Interviewer: The target is a small CPxCG-related zinc finger protein from Halobacteriales: MSEFEGLADSLSCAECGETIEGGYVPADGGTLRRDEAVCETCGWGTVGHMGCAPTRGDFDAPDALVRVEDGPGDYAVGDVKE

The starting nanobody, numbered sequentially along its chain: EVQLVESGGGLVQPGGSLRLSCAASGGTSSYNTMGWFRQAPGKEREFVAAINLRSGSAAYADSVKGRFTISADNSKNTAYLQMNSLKPEDTAVYYCAKDTGIYGADWGQGTLVTVSS

This is the structural model for those sequences.
Amino acid sequence: MSEFEGLADSLSCAECGETIEGGYVPADGGTLRRDEAVCETCGWGTVGHMGCAPTRGDFDAPDALVRVEDGPGDYAVGDVKE
Amino acid sequence: EVQLVESGGGLVQPGGSLRLSCAASGGTSSYNTMGWFRQAPGKEREFVAAINLRSGSAAYADSVKGRFTISADNSKNTAYLQMNSLKPEDTAVYYCAKDTGIYGADWGQGTLVTVSS
């Protein structure tokens, strides 16, 4: 089962510093790279250059990219790309 | 796949205003982000603004901050771009985009904005 630790905690966007409601988080073996999380709008405006949502390639070699929603404090996992 | 319908483009004088609309329909996407991009002749497509339809959180390109405002009507899955103090360099085809998660975005066909004397 794909579960990620720390989804009950608040995430802050690495680009703008705002609390993430929905966004993208790289992960390694079920552990979120919390300091590399980005909110949806910074993901499109900065990280996902060329008008695309971020992909794993926009981060430093993570095992997965996790789309989170409906936070903070109890994020729902949307897509996971391993 | 989500269908996106842009409207509101046209010809406007410098210093003028336009309001673009983008209505999303037909898809089952659970993601909440919509945005606007633009492409001027001979240039790459560039980010303009994005908004989370649920929270109302928004981001802007530096070139439009203070002049453009993105907003949303969550009940209609519609995003709006209010463009004030328009300049000739804002001339472009404006494309709406809807978040489809890790797989990129669905795109509208574009609406032309021309800012010219």
């Amino acid at each position: 089962m794909s579960e990620f630790e720390g989804l009950a905690d608040s995430l802050s966007c690495a680009e703008c510093g705002e609390t993430i409601e929905g966004g993208y988080v790289p992960a390694d073996g079920g552990t979120l790279r919390r300091d590399e999380a980005v909110c949806e709008t910074c993901g499109w405006g900065t990280v996902g250059h060329m008008g695309c949502a971020p992909t794993r390639g926009d981060f430093d070699a993570p095992d997965a990219l996790v789309r989170v929603e409906d936070g903070p404090g109890d994020y729902a996992v949307g897509d996971v790309k391993e | 796949e989500v269908q996106l319908v842009e409207s509101g483009g046209g010809l406007v004088q410098p210093g003028g205003s336009l309001r673009l609309s983008c209505a999303a329909s037909g898809g089952t996407s659970s993601y909440n982000t919509m945005g606007w991009f633009r492409q001027a002749p001979g240039k790459e497509r560039e980010f303009v603004a994005a908004i989370n339809l649920r929270s109302g959180s928004a981001a802007y390109a530096d070139s439009v901050k203070g002049r453009f405002t993105i907003s949303a009507d969550n009940s209609k899955n519609t995003a709006y771009l209010q463009m004030n103090s328009l300049k000739p360099e804002d001339t472009a085809v404006y494309y709406c985009a809807k978040d489809t998660g890790i797989y990129g975005a669905d795109w509208g066909q574009g609406t032309l904005v021309t800012v010219s004397s």

Designer: Every structure and binding outcome here is predicted rather than measured.

Interviewer: Take binder changes D99H and G104S, in CDR3. D99 lies against target W44, near E40, and salt-bridges R67; G104 grazes A53. Is this variant a weaker or stronger partner?

Designer: Weaker, the prediction says. No reliable pose emerges. Histidine may be too bulky beside target W44, though serine could share the blame.

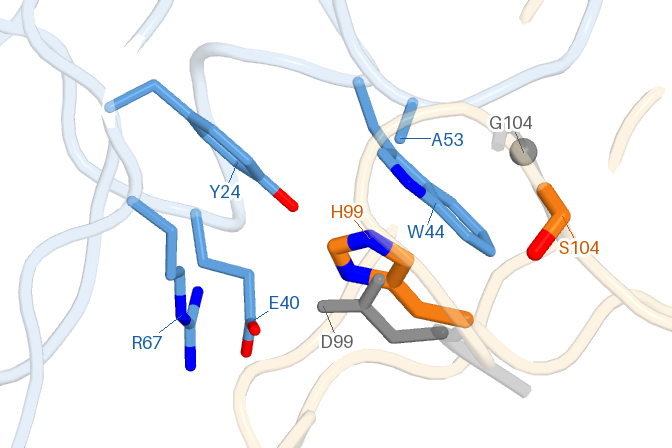
D99H and G104S near target E40, W44, A53 and R67, with old side chains gray, new ones orange and target residues blue. Each close-up shows one of several predicted models, with close polar atoms joined by dashes; the text follows the consensus of the predictions, so the two can differ.

Interviewer: Next, Y31L, A58D, G101D and Y103K. Y31 touches target R67, E69 and D79, hydrogen-bonding the last. A58 has no steady partner, G101 brushes Y24, A53, R67 and D79, and Y103 rests on K81. Does complementarity improve?

Designer: No, predicted binding worsens, and the pose is uncertain. Added aspartates may suit this acidic target poorly, and lysine could repel its K81.

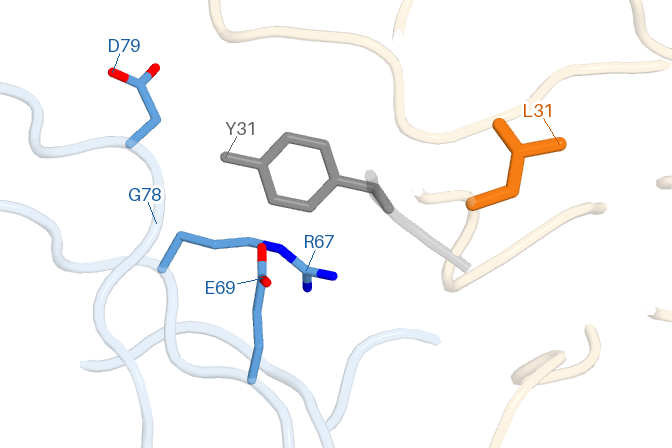
Y31L beside target R67, E69 and D79.

Interviewer: How do I51L and S57E, at CDR2 positions without steady contacts, affect the favourability of binding?

Designer: It is predicted to go down, with no dependable pose. The contacts don't explain why.

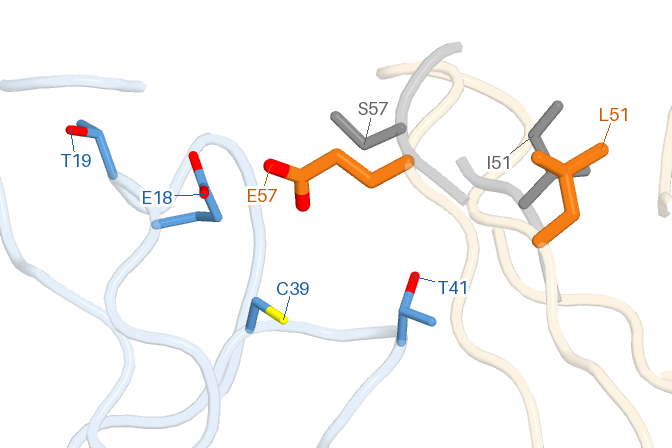
S57E and I51L near target E18, T19 and T41.

Interviewer: In CDR3, I102 lies on target D79, V80 and K81, and Y103 on K81. Do I102G and Y103W make a weaker or stronger partner?

Designer: Stronger, by prediction, so both carry into the running best. W103 spreads across target Y24, A53, L65, R67 and D79 through K81, while G102's backbone hydrogen-bonds R67. Binder Y31 switches its hydrogen bonding from target D79 to E69. Glycine plausibly makes room for the broad indole ring.

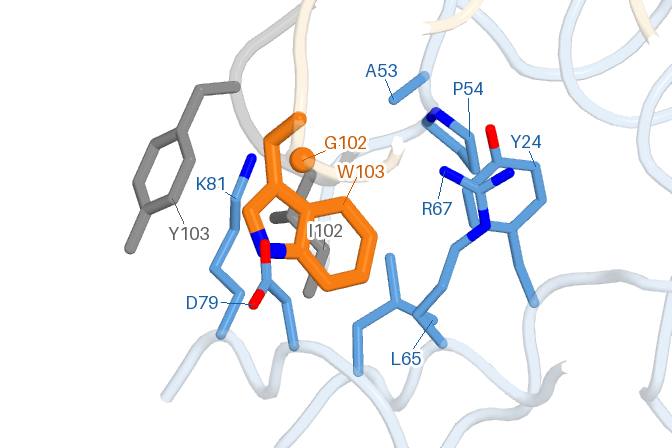
Y103W and I102G among target Y24, A53, L65, R67, D79 and K81.

Interviewer: K98 skims target W44, and D99 still pairs with R67. Do K98V and D99K improve the fit?

Designer: No, modelled binding worsens greatly, without a trustworthy pose. A long, positive lysine may sit badly beside target R67, though valine's part is unknown.

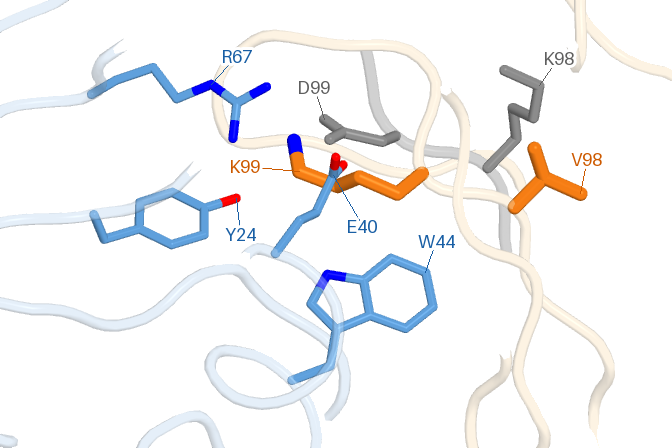
D99K and K98V near target E40, W44 and R67.

Interviewer: What happens to favourability when D99K comes with W103F, altering the ring that covers target Y24 and L65?

Designer: The computed favourability falls steeply, and no clear pose forms. Lysine again is suspect, and phenylalanine probably covers less of that patch.

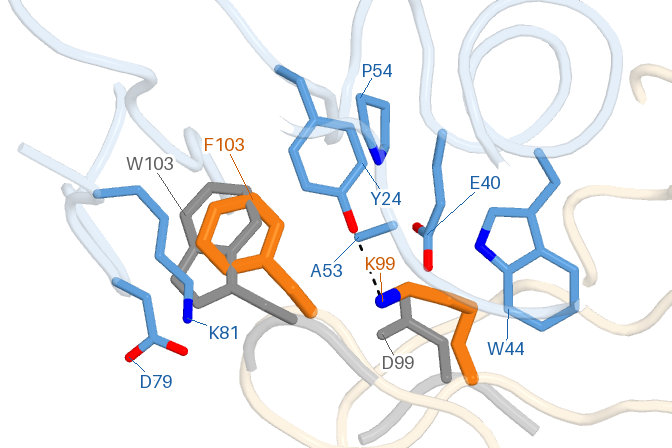
W103F and D99K near target Y24, W44, A53 and K81.

Interviewer: T33, in CDR1, hydrogen-bonds target E40 and touches W44; A59, in CDR2, meets T41. Weaker or stronger with T33D and A59D?

Designer: Much weaker in the model, with no settled pose. Acids near target E40 would likely be repelled.

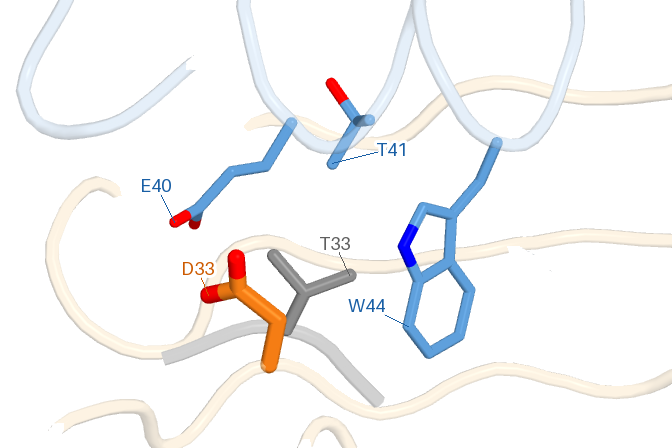
T33D laid onto the earlier design's pose, beside target E40, T41 and W44.

Interviewer: Y31 leans on target R67 and bonds to E69, while D99 sits by E40, W44 and R67. Do Y31A and D99E improve complementarity?

Designer: No, predicted binding worsens. E99 keeps the salt bridge and adds a hydrogen bond to target Y24, but A31 has no steady contact, and binder G102 loses its bond to R67. The longer acid may nudge the loop out of place.

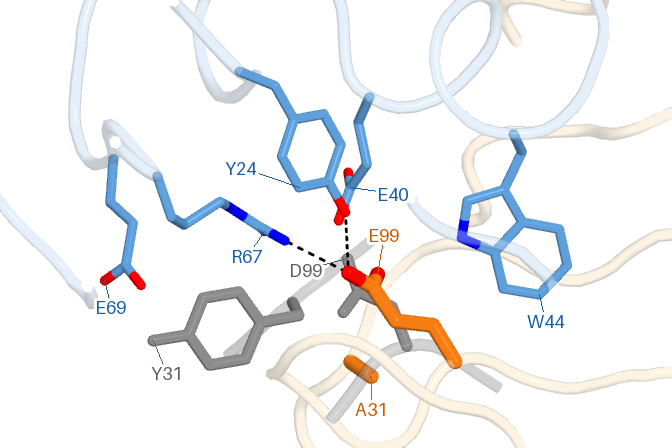
D99E and Y31A near target Y24, E40, W44, R67 and E69.

Interviewer: R54F and D99R replace residues salt-bridged to target E21 and R67, respectively. How is favourability affected?

Designer: It drops sharply in the prediction, leaving the pose unresolved. Neither replacement can form those bridges, and arginine may crowd target W44.

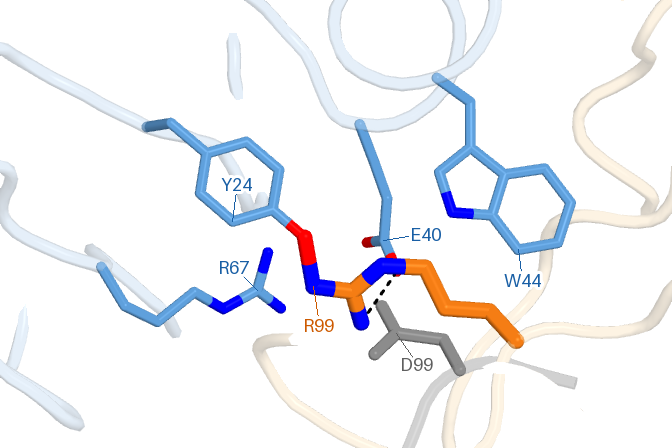
D99R near target E40, W44 and R67.

Interviewer: Now I51F, D99Y, G101D and W103F. I51 grazes target T41, G101 grazes R67, D99 adjoins W44, and W103 covers the L65 patch. Weaker or stronger?

Designer: Far weaker, as modelled, with no credible pose. Bulk at binder position 99 and a smaller ring at 103 are possible causes, but neither is isolated.

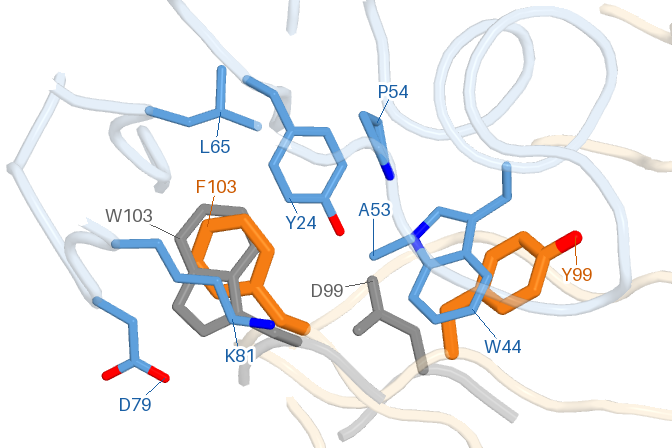
W103F and D99Y near target Y24, W44, L65 and K81.

Interviewer: Consider Y31S, R54K, D99P and G101W. The old residues meet target R67 and E69; E21; E40, W44 and R67; and, faintly, R67. Does complementarity improve?

Designer: Yes, predicted binding improves, and this design becomes the running best. S31 hydrogen-bonds target E40, K54 keeps the E21 bridge, and P99 nestles against E40 and W44. W101 lies on E69, A76 and G78, and binder T100's backbone now bonds to R67. Credit is shared, but D99's salt bridge is evidently dispensable. Compact, uncharged proline may fit where larger residues don't, while removing repulsion from target E40.

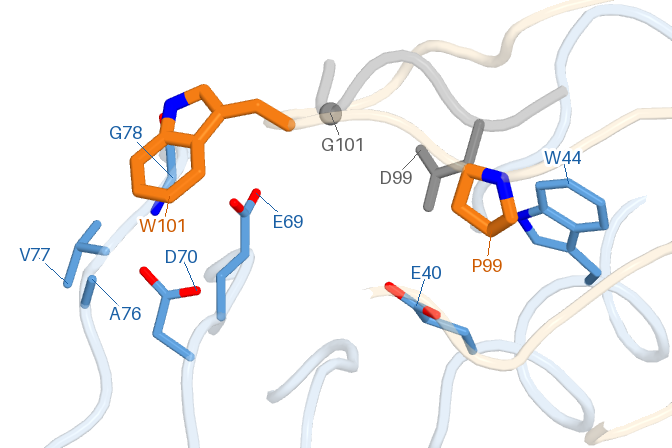
D99P and G101W near target E40, W44, E69, A76 and G78.

Interviewer: G35 brushes target W44, and A97 sits against it. How do G35D and A97V affect favourability?

Designer: It is computed to go far down, with no firm pose. Both add bulk where the target's ring probably needs room.

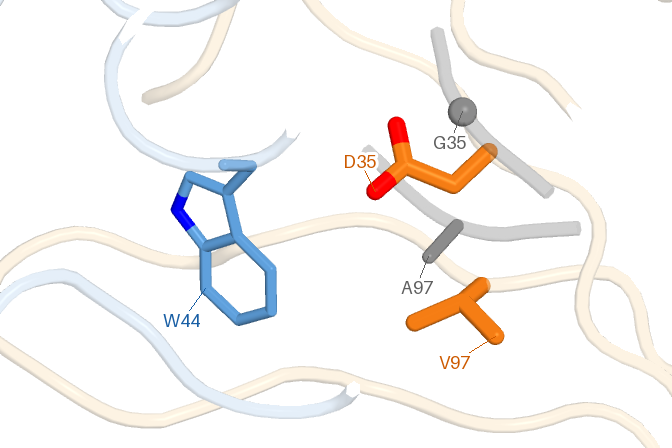
G35D and A97V beside target W44.

Interviewer: And A97V with A50N, where A50 lightly touches target T41: weaker or stronger?

Designer: Predicted to be much weaker, again without a convincing pose. Branched valine crowding target W44 would explain both designs, though it never appears alone.

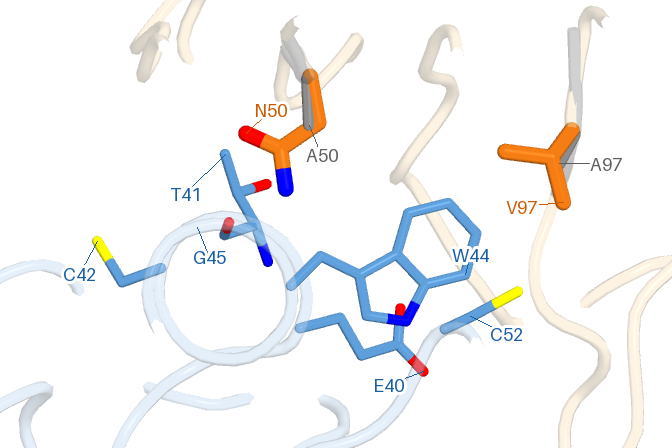
A50N and A97V laid onto the earlier design's pose, near target T41, W44 and G45.

Interviewer: S57 skims target E18 and T41, while W101 rests on E69, A76 and G78, bonding to G78's backbone. Do S57V and W101S improve the fit?

Designer: Yes, modelled binding improves, and both join the running best. V57 presses against target C16 and E18, and S101 hydrogen-bonds E69. Valine likely adds nonpolar contact, and the large ring at binder position 101 seems unnecessary.

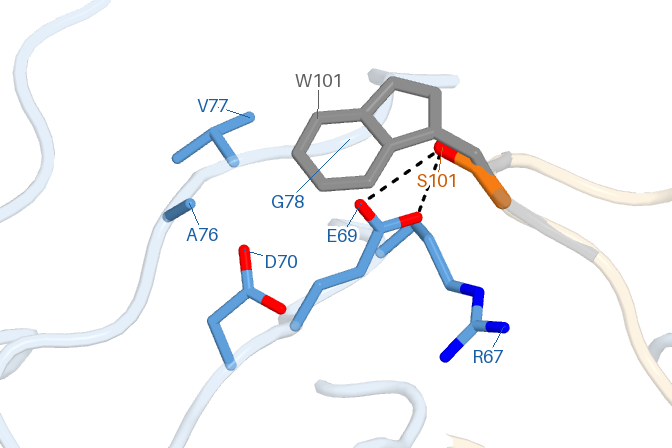
W101S near target R67, E69, A76 and G78.

Interviewer: A59 grazes target T41 and G45; G102's backbone bonds to R67 and E69. What do A59N and G102N do to favourability?

Designer: It goes down a long way in the model. Both asparagines make only glancing contacts, G102's backbone bonds vanish, and binder S101 lets go of target E69. The loop may need a shape that glycine adopts most easily.

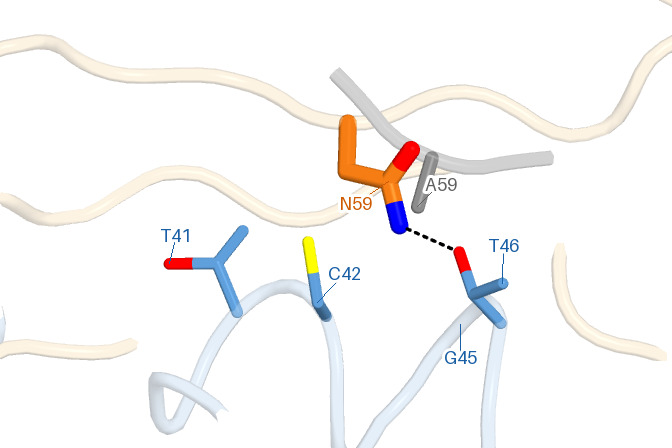
A59N near target T41, C42, G45 and T46.

Interviewer: S31 hydrogen-bonds target E40, and G35 just reaches W44. Do S31Y and G35V give a weaker or stronger partner?

Designer: Far weaker, by prediction. Y31 leans on target E69 instead, and V35 still only brushes W44, while binder F47 and A97 lose their hold on that ring. Valine may dislodge it, though tyrosine could contribute.

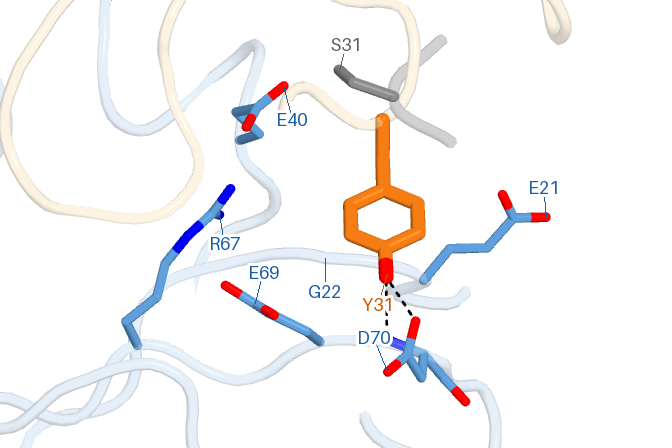
S31Y near target E40, R67 and E69.

Interviewer: Take S30Y, T33P, S55W and A105P. S30 grazes target D70, T33 touches E40 and hydrogen-bonds T41, S55 meets E18, and A105 meets W44. Does complementarity improve?

Designer: No, predicted binding worsens greatly, and the pose is doubtful. Proline lacks threonine's hydroxyl for bonding to target T41, and the other changes may crowd or distort the loops.

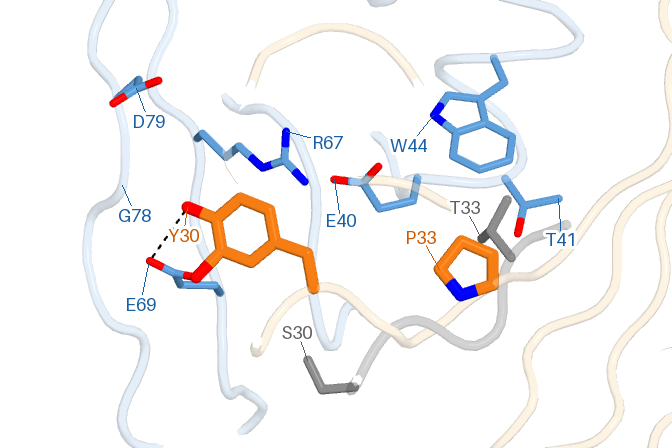
T33P and S30Y near target E40, T41, W44 and R67.

Interviewer: Which design is best overall?

Designer: The one carrying Y31S, R54K, S57V, D99P, G101S, I102G and Y103W. Its predicted binding is far better than the start's, with moderate confidence in the interface: EVQLVESGGGLVQPGGSLRLSCAASGGTSSSNTMGWFRQAPGKEREFVAAINLKSGVAAYADSVKGRFTISADNSKNTAYLQMNSLKPEDTAVYYCAKPTSGWGADWGQGTLVTVSS

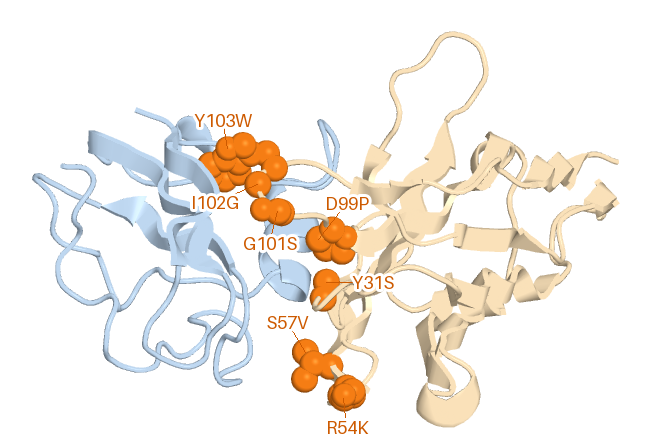
The whole final complex, target pale blue and binder pale orange, with side chains that differ from the start as orange spheres.

Interviewer: What does this target want from a binder?

Designer: The predictions favor a snug seat for target W44, lined by binder framework aromatics F37 and F47 and compact A97, P99 and A105, with glycine at 35. They favor tryptophan at binder 103 across target Y24, A53, L65 and K81, preceded by glycine and a loop that hydrogen-bonds R67 and E69. Small hydroxyl side chains at binder 31 and 33 suit target E40 and T41, and valine at 57 suits C16 and E18.

They disfavor extra bulk around target W44, large residues at binder 99, acids near target E40, and replacing binder G102 or W103. Because the changes come in groups, each single-position preference remains an inference.